The starting design was a 125-residue nanobody (VHH), modelled with all three of its CDR loops against an acidic patch on a small ubiquitin-related modifier (SUMO) from Streptophyta. All structures and effects described here were predicted by computation, and none was tested experimentally.

Target sequence: MSGAAIGEEEKKSANDQSDHINLKVKSQDGNEVFFRIKRSTQLKKLMKAYCDRLSVNFNAIAFLFDDCRLKAEQTPDELEMEDGDEIDAMLHQTGGTTL

Starting design: EVQLVESGGGLVEAGGSLRLSCVASGLTSKRYILAWFRQVPGQEREFVSHISWLVGKTYYADSVKGRFTISRDNAKNAMYLQMNELKPDDTAVYYCAAVPIALFPSTAPEGFSFWGQGTQVTVSS

Folding the sequences together gives this model.
């Protein structure tokens, strides 16, 4: 019988409602990864988690918000991100163009 | 594209008040930092105050804290600077400036992307 609810009681202080947002990271190929993080957490955590998931170097991905390149030390609070906001992940092409 | 137009400057006696307005158009998103700077001829532009367009989070230079109040009205596309207890040292051209919040580095004028033409504030003794 698989209908039993898995009562995962999250630590309320760690998952408090107003302190967290859901962010979508969308790759160039349309792949989407969702993160739930605290508004006060540096985006470095999200960036590292994303790069680890793809097995790529941290420096291989540029993250964009509102078409502006994000810095690792920025937080959702500083950027005034809202729940459901989208971050674009762009693979760096270090040798793509010399022009 | 982004255009900023200041108004409300003028001549006022020390101890008086003025309210500056900055009408912003062409903001491509709701996530900008808007700021007031001021400049005395022959000196660098000095940060006065900034406000985030979406949330309204404010920050003030120490020299104006308690005397100046920044605010914004998203419906009117306007930012305001209420200046109270004005001093002769507040005499300057006041500029409105803007930058996307993701590009906001500091209170340095070099970090701002768009500028208005300025409005003169003169405080007499």
């Amino acid at each position: 019988m698989s209908g039993a609810a898995i009562g995962e009681e999250e630590k309320k202080s760690a998952n408090d409602q107003s302190d967290h947002i859901n962010l979508k990271v969308k790759s160039q190929d349309g792949n989407e990864v969702f993160f739930r993080i605290k508004r006060s957490t540096q985006l470095k955590k999200l960036m590292k988690a994303y790069c680890d998931r793809l097995s790529v170097n941290f420096n291989a991905i540029a993250f964009l918000f509102d078409d502006c390149r994000l810095k690792a030390e920025q937080t959702p609070d500083e950027l005034e991100m809202e729940d459901g906001d989208e971050i674009d992940a762009m693979l760096h092409q270090t040798g793509g163009t010399t022009l | 594209e982004v255009q900023l137009v200041e108004s409300g400057g003028g001549l006022v006696e020390a101890g008086g008040s003025l309210r500056l307005s900055c009408v912003a158009s062409g903001l491509t998103s709701k996530r900008y930092i808007l700021a007031w700077f001021r400049q005395v001829p022959g000196q660098e532009r000095e940060f006065v105050s900034h406000i985030s367009w979406l949330v309204g989070k404010t920050y003030y230079a120490d020299s104006v804290k308690g005397r100046f109040t920044i605010s914004r009205d998203n419906a009117k596309n306007a930012m305001y600077l209420q200046m109270n207890e004005l001093k002769p040292d507040d005499t300057a051209v006041y500029y409105c400036a803007a930058v996307p919040i993701a590009l906001f580095p500091s209170t340095a004028p070099e970090g701002f992307s768009f500028w208005g033409q300025g409005t003169q504030v003169t405080v007499s003794s």

Residues are numbered sequentially along each chain, not by an antibody scheme. In the binder's CDR1, Ser29 hydrogen-bonded to target Asp66, Lys30 formed a salt bridge with target Glu82, and Arg31 engaged target Phe65, Glu80 and Asp85. In CDR2, Ser52 and Val55 met target Glu80. In CDR3, Ile101 lay against target Leu79 and Glu80, while Ala102 and Leu103 rested on target Cys68. Each round altered the best design so far, termed the working design, and was judged against it.

Round 1 introduced R31Y. Binder Arg31 had rested on target Phe65, hydrogen-bonded to the backbone of Glu80 and formed a salt bridge with Asp85. Under R31Y, predicted binding to the target was far worse, and the substitution was dropped. The variant could not be placed reliably. Tyrosine can pack against an aromatic ring, but it lacks a positive charge and probably could not reproduce arginine's polar contacts.

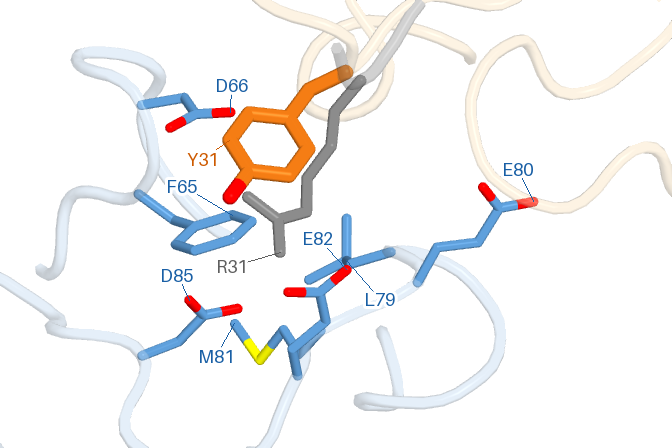
R31Y laid onto the earlier pose, with the old side chain gray, the new one orange and target residues, including Phe65, Glu80 and Asp85, blue. In every panel, a dashed line is a polar contact in that particular model; a bond that most other predictions lack is treated as absent in the text.

Round 2 tested K57I in CDR2, where binder Lys57 only grazed target Glu80. With K57I, the binder was expected to bind less tightly, so lysine stayed. Isoleucine made the same marginal contact, leaving the decline without a direct structural explanation. One possibility was that lysine's charge helped at a distance, given the acidic surface nearby.

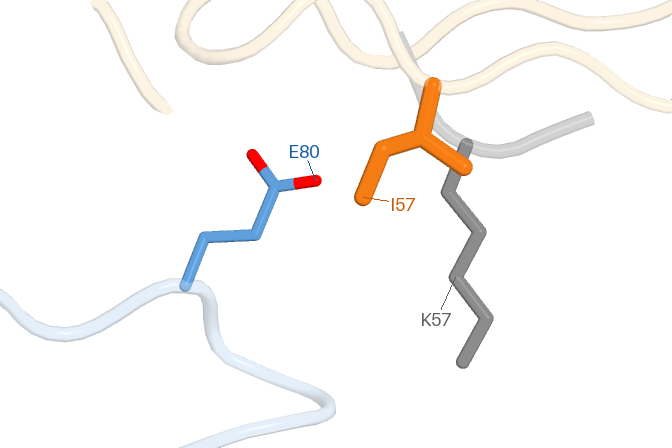
K57I beside target Glu80.

Round 3 made the substitution S52G in CDR2, at a serine that hydrogen-bonded to target Glu80. Relative to the working design, predicted binding remained about the same, and serine was retained. Glycine scarcely reached Glu80, and the pose shifted. Binder Lys30 now lay against target Asp66, and binder Arg31 and Trp53 gained backbone hydrogen bonds to target Asp66 and Glu80, respectively. These gains may have offset the losses, which included the bond from binder Ser29 to Asp66 and the packing of binder Val55 against Glu80.

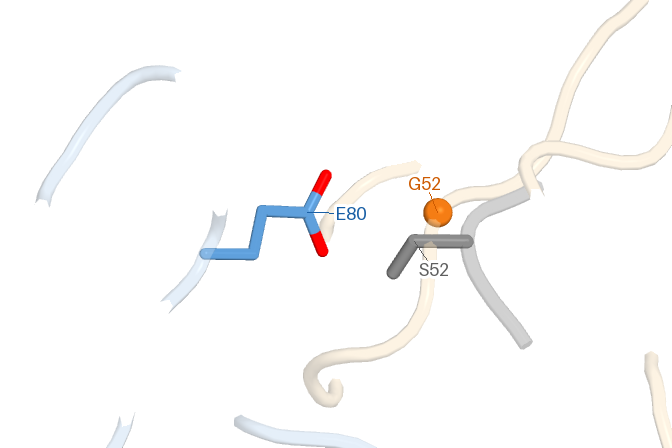
S52G near target Glu80, with the old binder laid onto the new pose.

In round 4, S52Y replaced the same serine, the partner of target Glu80, with tyrosine. Computed affinity showed a large decline from the working design, which was kept. No dependable binding pose emerged. Tyrosine also has a hydroxyl, but carries it on a bulky ring, probably too far out to take over serine's hydrogen bond.

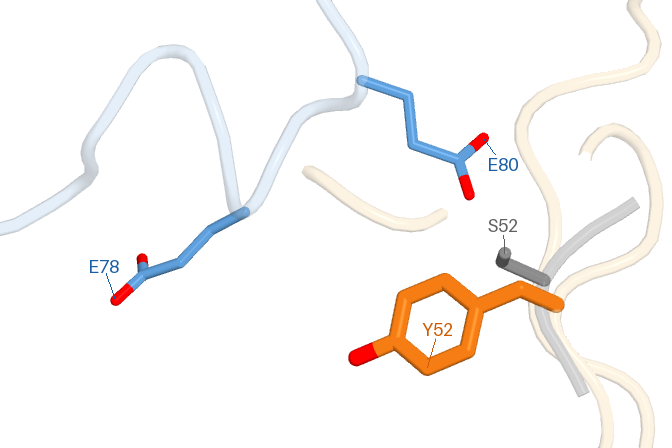
S52Y with target Glu78 and Glu80.

Round 5 tested S52A, removing just the hydroxyl that bonded to target Glu80. Under this substitution, modelled binding was far worse, and serine again stayed. The variant's position on the target was uncertain. The result suggested that the hydroxyl mattered in the original pose, and that glycine had been tolerated through a rearrangement that alanine did not support.

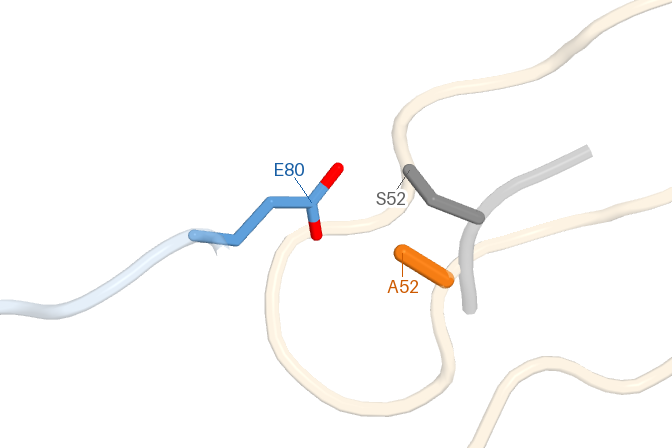
S52A next to target Glu80.

Round 6 returned to CDR1 with R31G, deleting the side chain that contacted target Phe65, Glu80 and Asp85. With glycine there, the binder was expected to bind much less tightly, and the variant was set aside. It had no well-defined pose, consistent with the loss of arginine's packing surface and charged tip together.

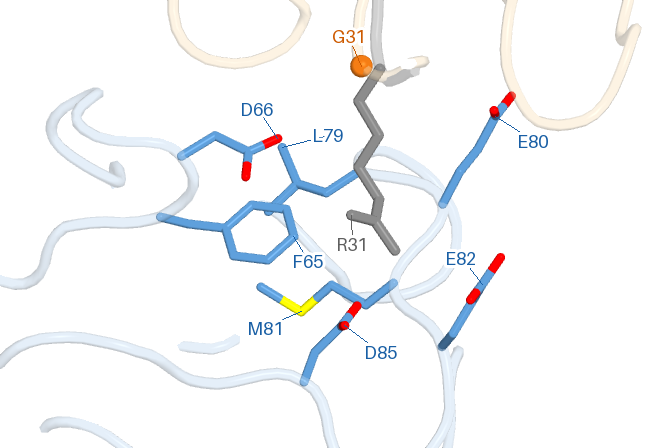
R31G laid onto the earlier pose, with target residues including Phe65, Glu80 and Asp85.

Round 7 combined W53L and K57R in CDR2. Binder Trp53 had no persistent contact with the target, and Lys57 lay at the fringe of target Glu80. Relative to the working design, predicted binding deteriorated, and neither substitution was adopted. The complex could not be modelled with confidence. Tryptophan may have supported the loop, or arginine may have fitted less well despite keeping the charge, but the two effects could not be separated.

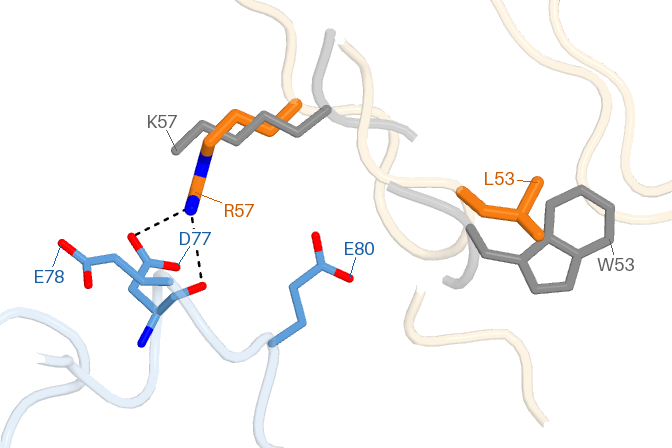
W53L and K57R with target Asp77, Glu78 and Glu80.

Round 8 introduced S106G in CDR3, at a serine with no lasting target contact. Computed affinity improved over the working design, and S106G was carried forward. Glycine made no lasting contact either, so the contacts at this position did not explain the gain. Because glycine permits backbone angles that other residues disfavor, it may have eased CDR3 into its bound shape.

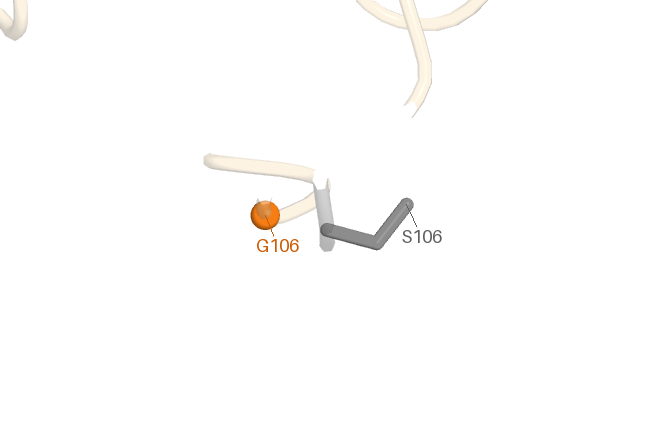
S106G, with no target residue close enough to be drawn.

Round 9 applied K57I to the new working design, in which binder Lys57 still brushed target Glu80. Under K57I, predicted binding was worse, and the substitution was discarded. Isoleucine remained at the edge of Glu80, while binder Ser29 lost its hydrogen bond to target Asp66. That loss in another loop suggested a small adjustment across the interface.

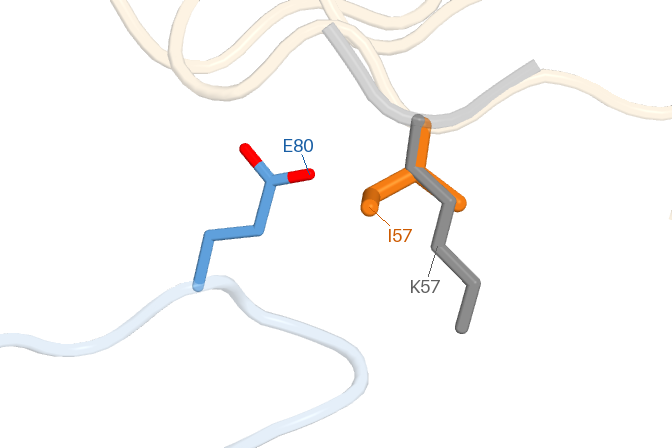
K57I and target Glu80.

Round 10 tested R31N. In the working design, binder Arg31 lay against target Phe65, bonded to the Glu80 backbone and formed salt bridges with both Glu82 and Asp85. With R31N, the binder was expected to bind far less tightly, so arginine was retained. No reliable pose was obtained. Asparagine can donate hydrogen bonds, but it is neutral and was probably too short to span these partners.

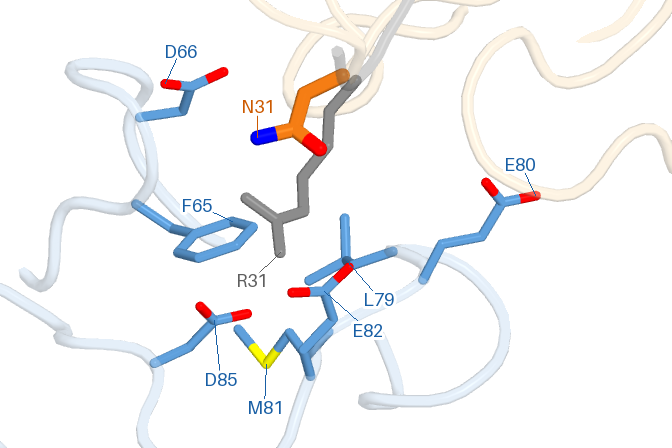
R31N laid onto the earlier pose, with target residues including Phe65, Glu80, Glu82 and Asp85.

In round 11, V55T altered the CDR2 valine that leaned on target Glu80. Relative to the working design, modelled binding deteriorated sharply, and valine stayed. The variant's placement was unresolved. Threonine is close to valine in shape but exchanges a methyl group for a hydroxyl, which suggested that a nonpolar surface was needed here, perhaps against the carbon portion of the glutamate.

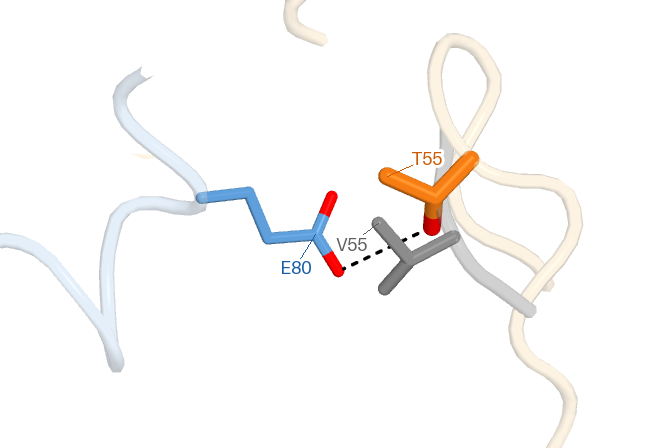
V55T beside target Glu80.

Round 12 introduced K57N at the binder lysine that skirted target Glu80. Computed affinity declined from the working design, which stood unchanged. Asparagine formed a hydrogen bond to Glu80, but the bond between binder Ser29 and target Asp66 disappeared. The new contact apparently did not make up for that loss and for the removal of a positive charge.

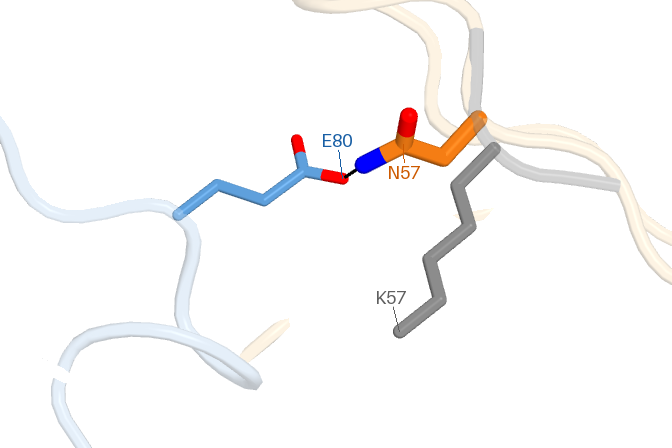
K57N with target Glu80.

Round 13 tested A102V in CDR3. Binder Ala102 had rested on target Cys68 and made a backbone hydrogen bond to Gln74. Under A102V, predicted binding was better, and the substitution joined S106G in the working design. Valine preserved those contacts and also reached target Phe65 and Leu70. Its additional methyl groups probably filled a hydrophobic recess that alanine had left partly empty.

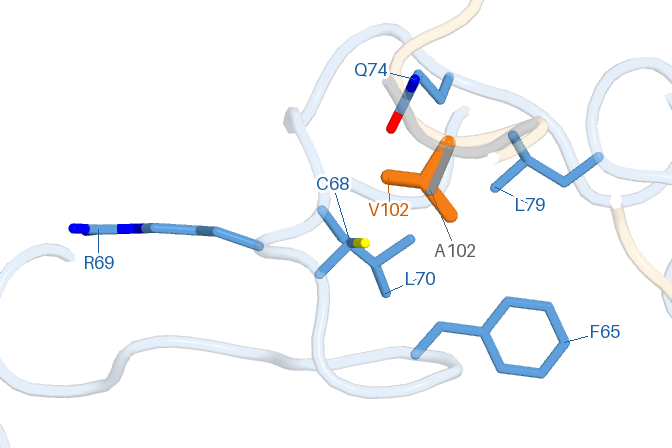
A102V among target Phe65, Cys68, Arg69, Leu70, Gln74 and Leu79.

Round 14 placed K57I in this background, where binder Lys57 again made only glancing contact with target Glu80. With the substitution, the binder was expected to bind less tightly, and lysine was kept. Isoleucine made a similarly faint contact, and binder Arg31 lost its salt bridge to target Glu82. The same outcome in three backgrounds supported the inference that lysine contributed more than its direct contact implied, possibly through electrostatic attraction.

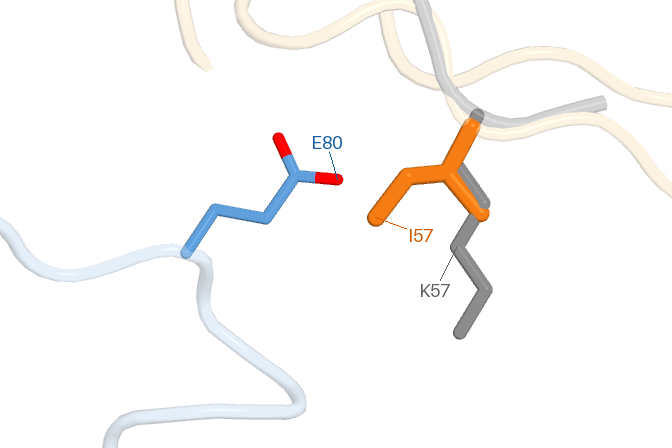
K57I near target Glu80.

Round 15 paired S29D in CDR1 with L54K in CDR2. Binder Ser29 had hydrogen-bonded to target Asp66, while Leu54 only skimmed target Glu80 and Glu82. Relative to the working design, predicted binding improved, and both substitutions were carried forward.

Binder Asp29 had no stable target contact, whereas Lys54 lay along target Glu82 and formed a salt bridge with it. Binder Arg31 gave up its own bridge to Glu82 and gained a backbone hydrogen bond to target Asp66. Binder Lys30 settled against Asp66 and paired with target Asp67. A better distribution of positive side chains over the acidic surface was a plausible cause, although neither substitution was tested alone and the gain could be assigned only to the pair.

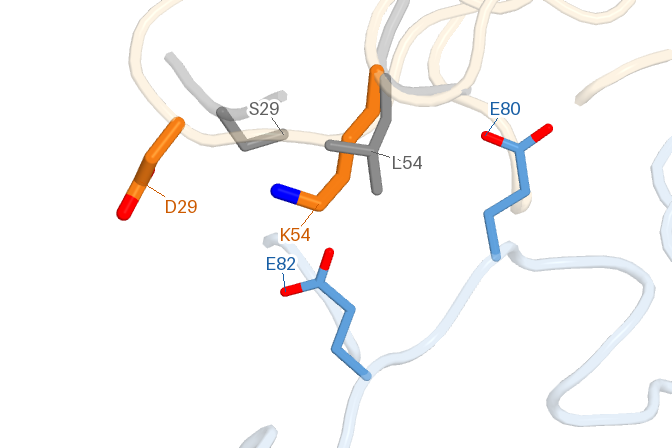
S29D and L54K with target Glu80 and Glu82, the old binder laid onto the new pose.

Round 16 introduced R31L. Binder Arg31 now touched target Phe65, bonded through its backbone to Asp66, and reached the Glu80 backbone and the Asp85 carboxylate. Computed affinity fell far below that of the working design, and arginine remained. Leucine kept the contacts with Phe65 and Asp66 but lost the hydrogen bond to Glu80 and the salt bridge to Asp85. Binder Pro100 also stopped packing against target Cys68. Taken with the tyrosine, glycine and asparagine variants, this suggested that packing alone was insufficient and that the site needed arginine's reach and charge.

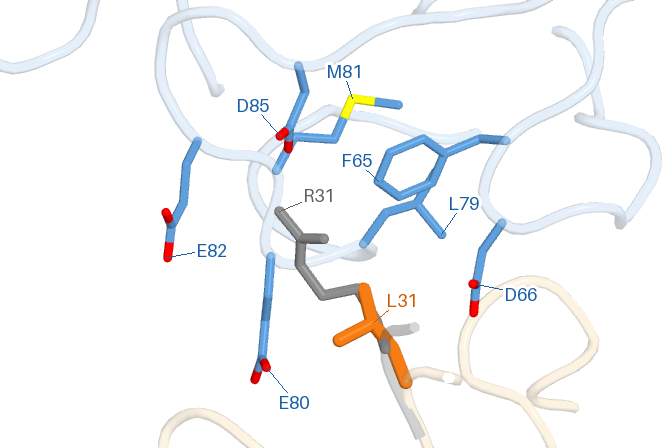
R31L with target residues including Phe65, Asp66, Glu80 and Asp85.

Round 17 tested F104L in CDR3, where binder Phe104 had no consistent contact with the target. Under F104L, predicted binding was far worse, and the substitution was not adopted. Leucine came to rest on target Glu78, while the neighboring binder residue Leu103 lost its contact with target Cys68. The phenylalanine ring may have braced CDR3 from within, holding its neighbors against the hydrophobic patch.

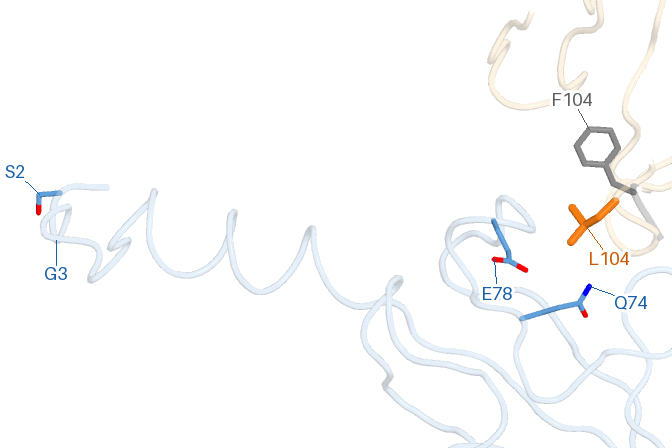
F104L with target Ser2, Gly3, Gln74 and Glu78.

The best design overall was the one from round 15, carrying S29D, L54K, A102V and S106G. It was predicted to bind far better than the starting design, and its interface was modelled with confidence.

Final design: EVQLVESGGGLVEAGGSLRLSCVASGLTDKRYILAWFRQVPGQEREFVSHISWKVGKTYYADSVKGRFTISRDNAKNAMYLQMNELKPDDTAVYYCAAVPIVLFPGTAPEGFSFWGQGTQVTVSS

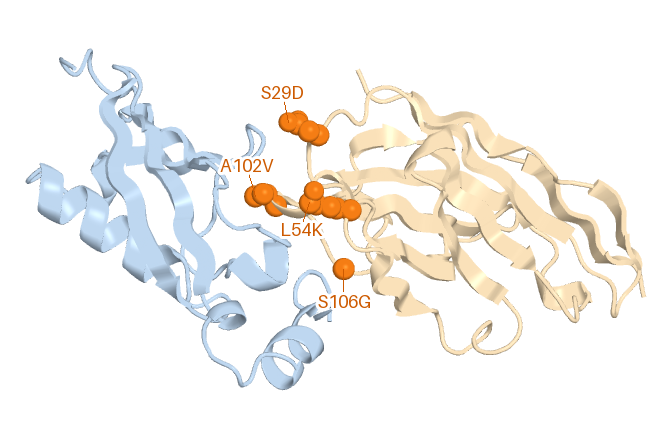
The whole final complex, with the target pale blue, the binder pale orange and the side chains that differ from the start as orange spheres.

Overall, the predictions favored a binder that met this target's acidic residues with long, positively charged side chains. Binder Arg31 was central, combining packing against target Phe65 with hydrogen bonds to Asp66 and Glu80 and a salt bridge to Asp85. Binder Lys30 paired with target Asp67, and binder Lys54, introduced together with Asp29, paired with target Glu82. Around target Glu80, the preferred binder residues were a small hydrogen-bond donor at position 52, a nonpolar valine at 55 and a lysine at 57.

On the hydrophobic patch formed by target Phe65, Cys68, Leu70 and Leu79, the predictions favored the nonpolar CDR3 stretch of Pro100, Ile101, Val102 and Leu103, with valine preferred to alanine at 102. They also favored binder Phe104 and Gly106, which lacked steady target contacts and may have acted through loop shape. They argued against replacing binder Arg31, putting alanine or tyrosine at 52, placing a polar threonine at 55, removing the charge at 57, or treating a residue such as Phe104 as free to change simply because it did not engage the target.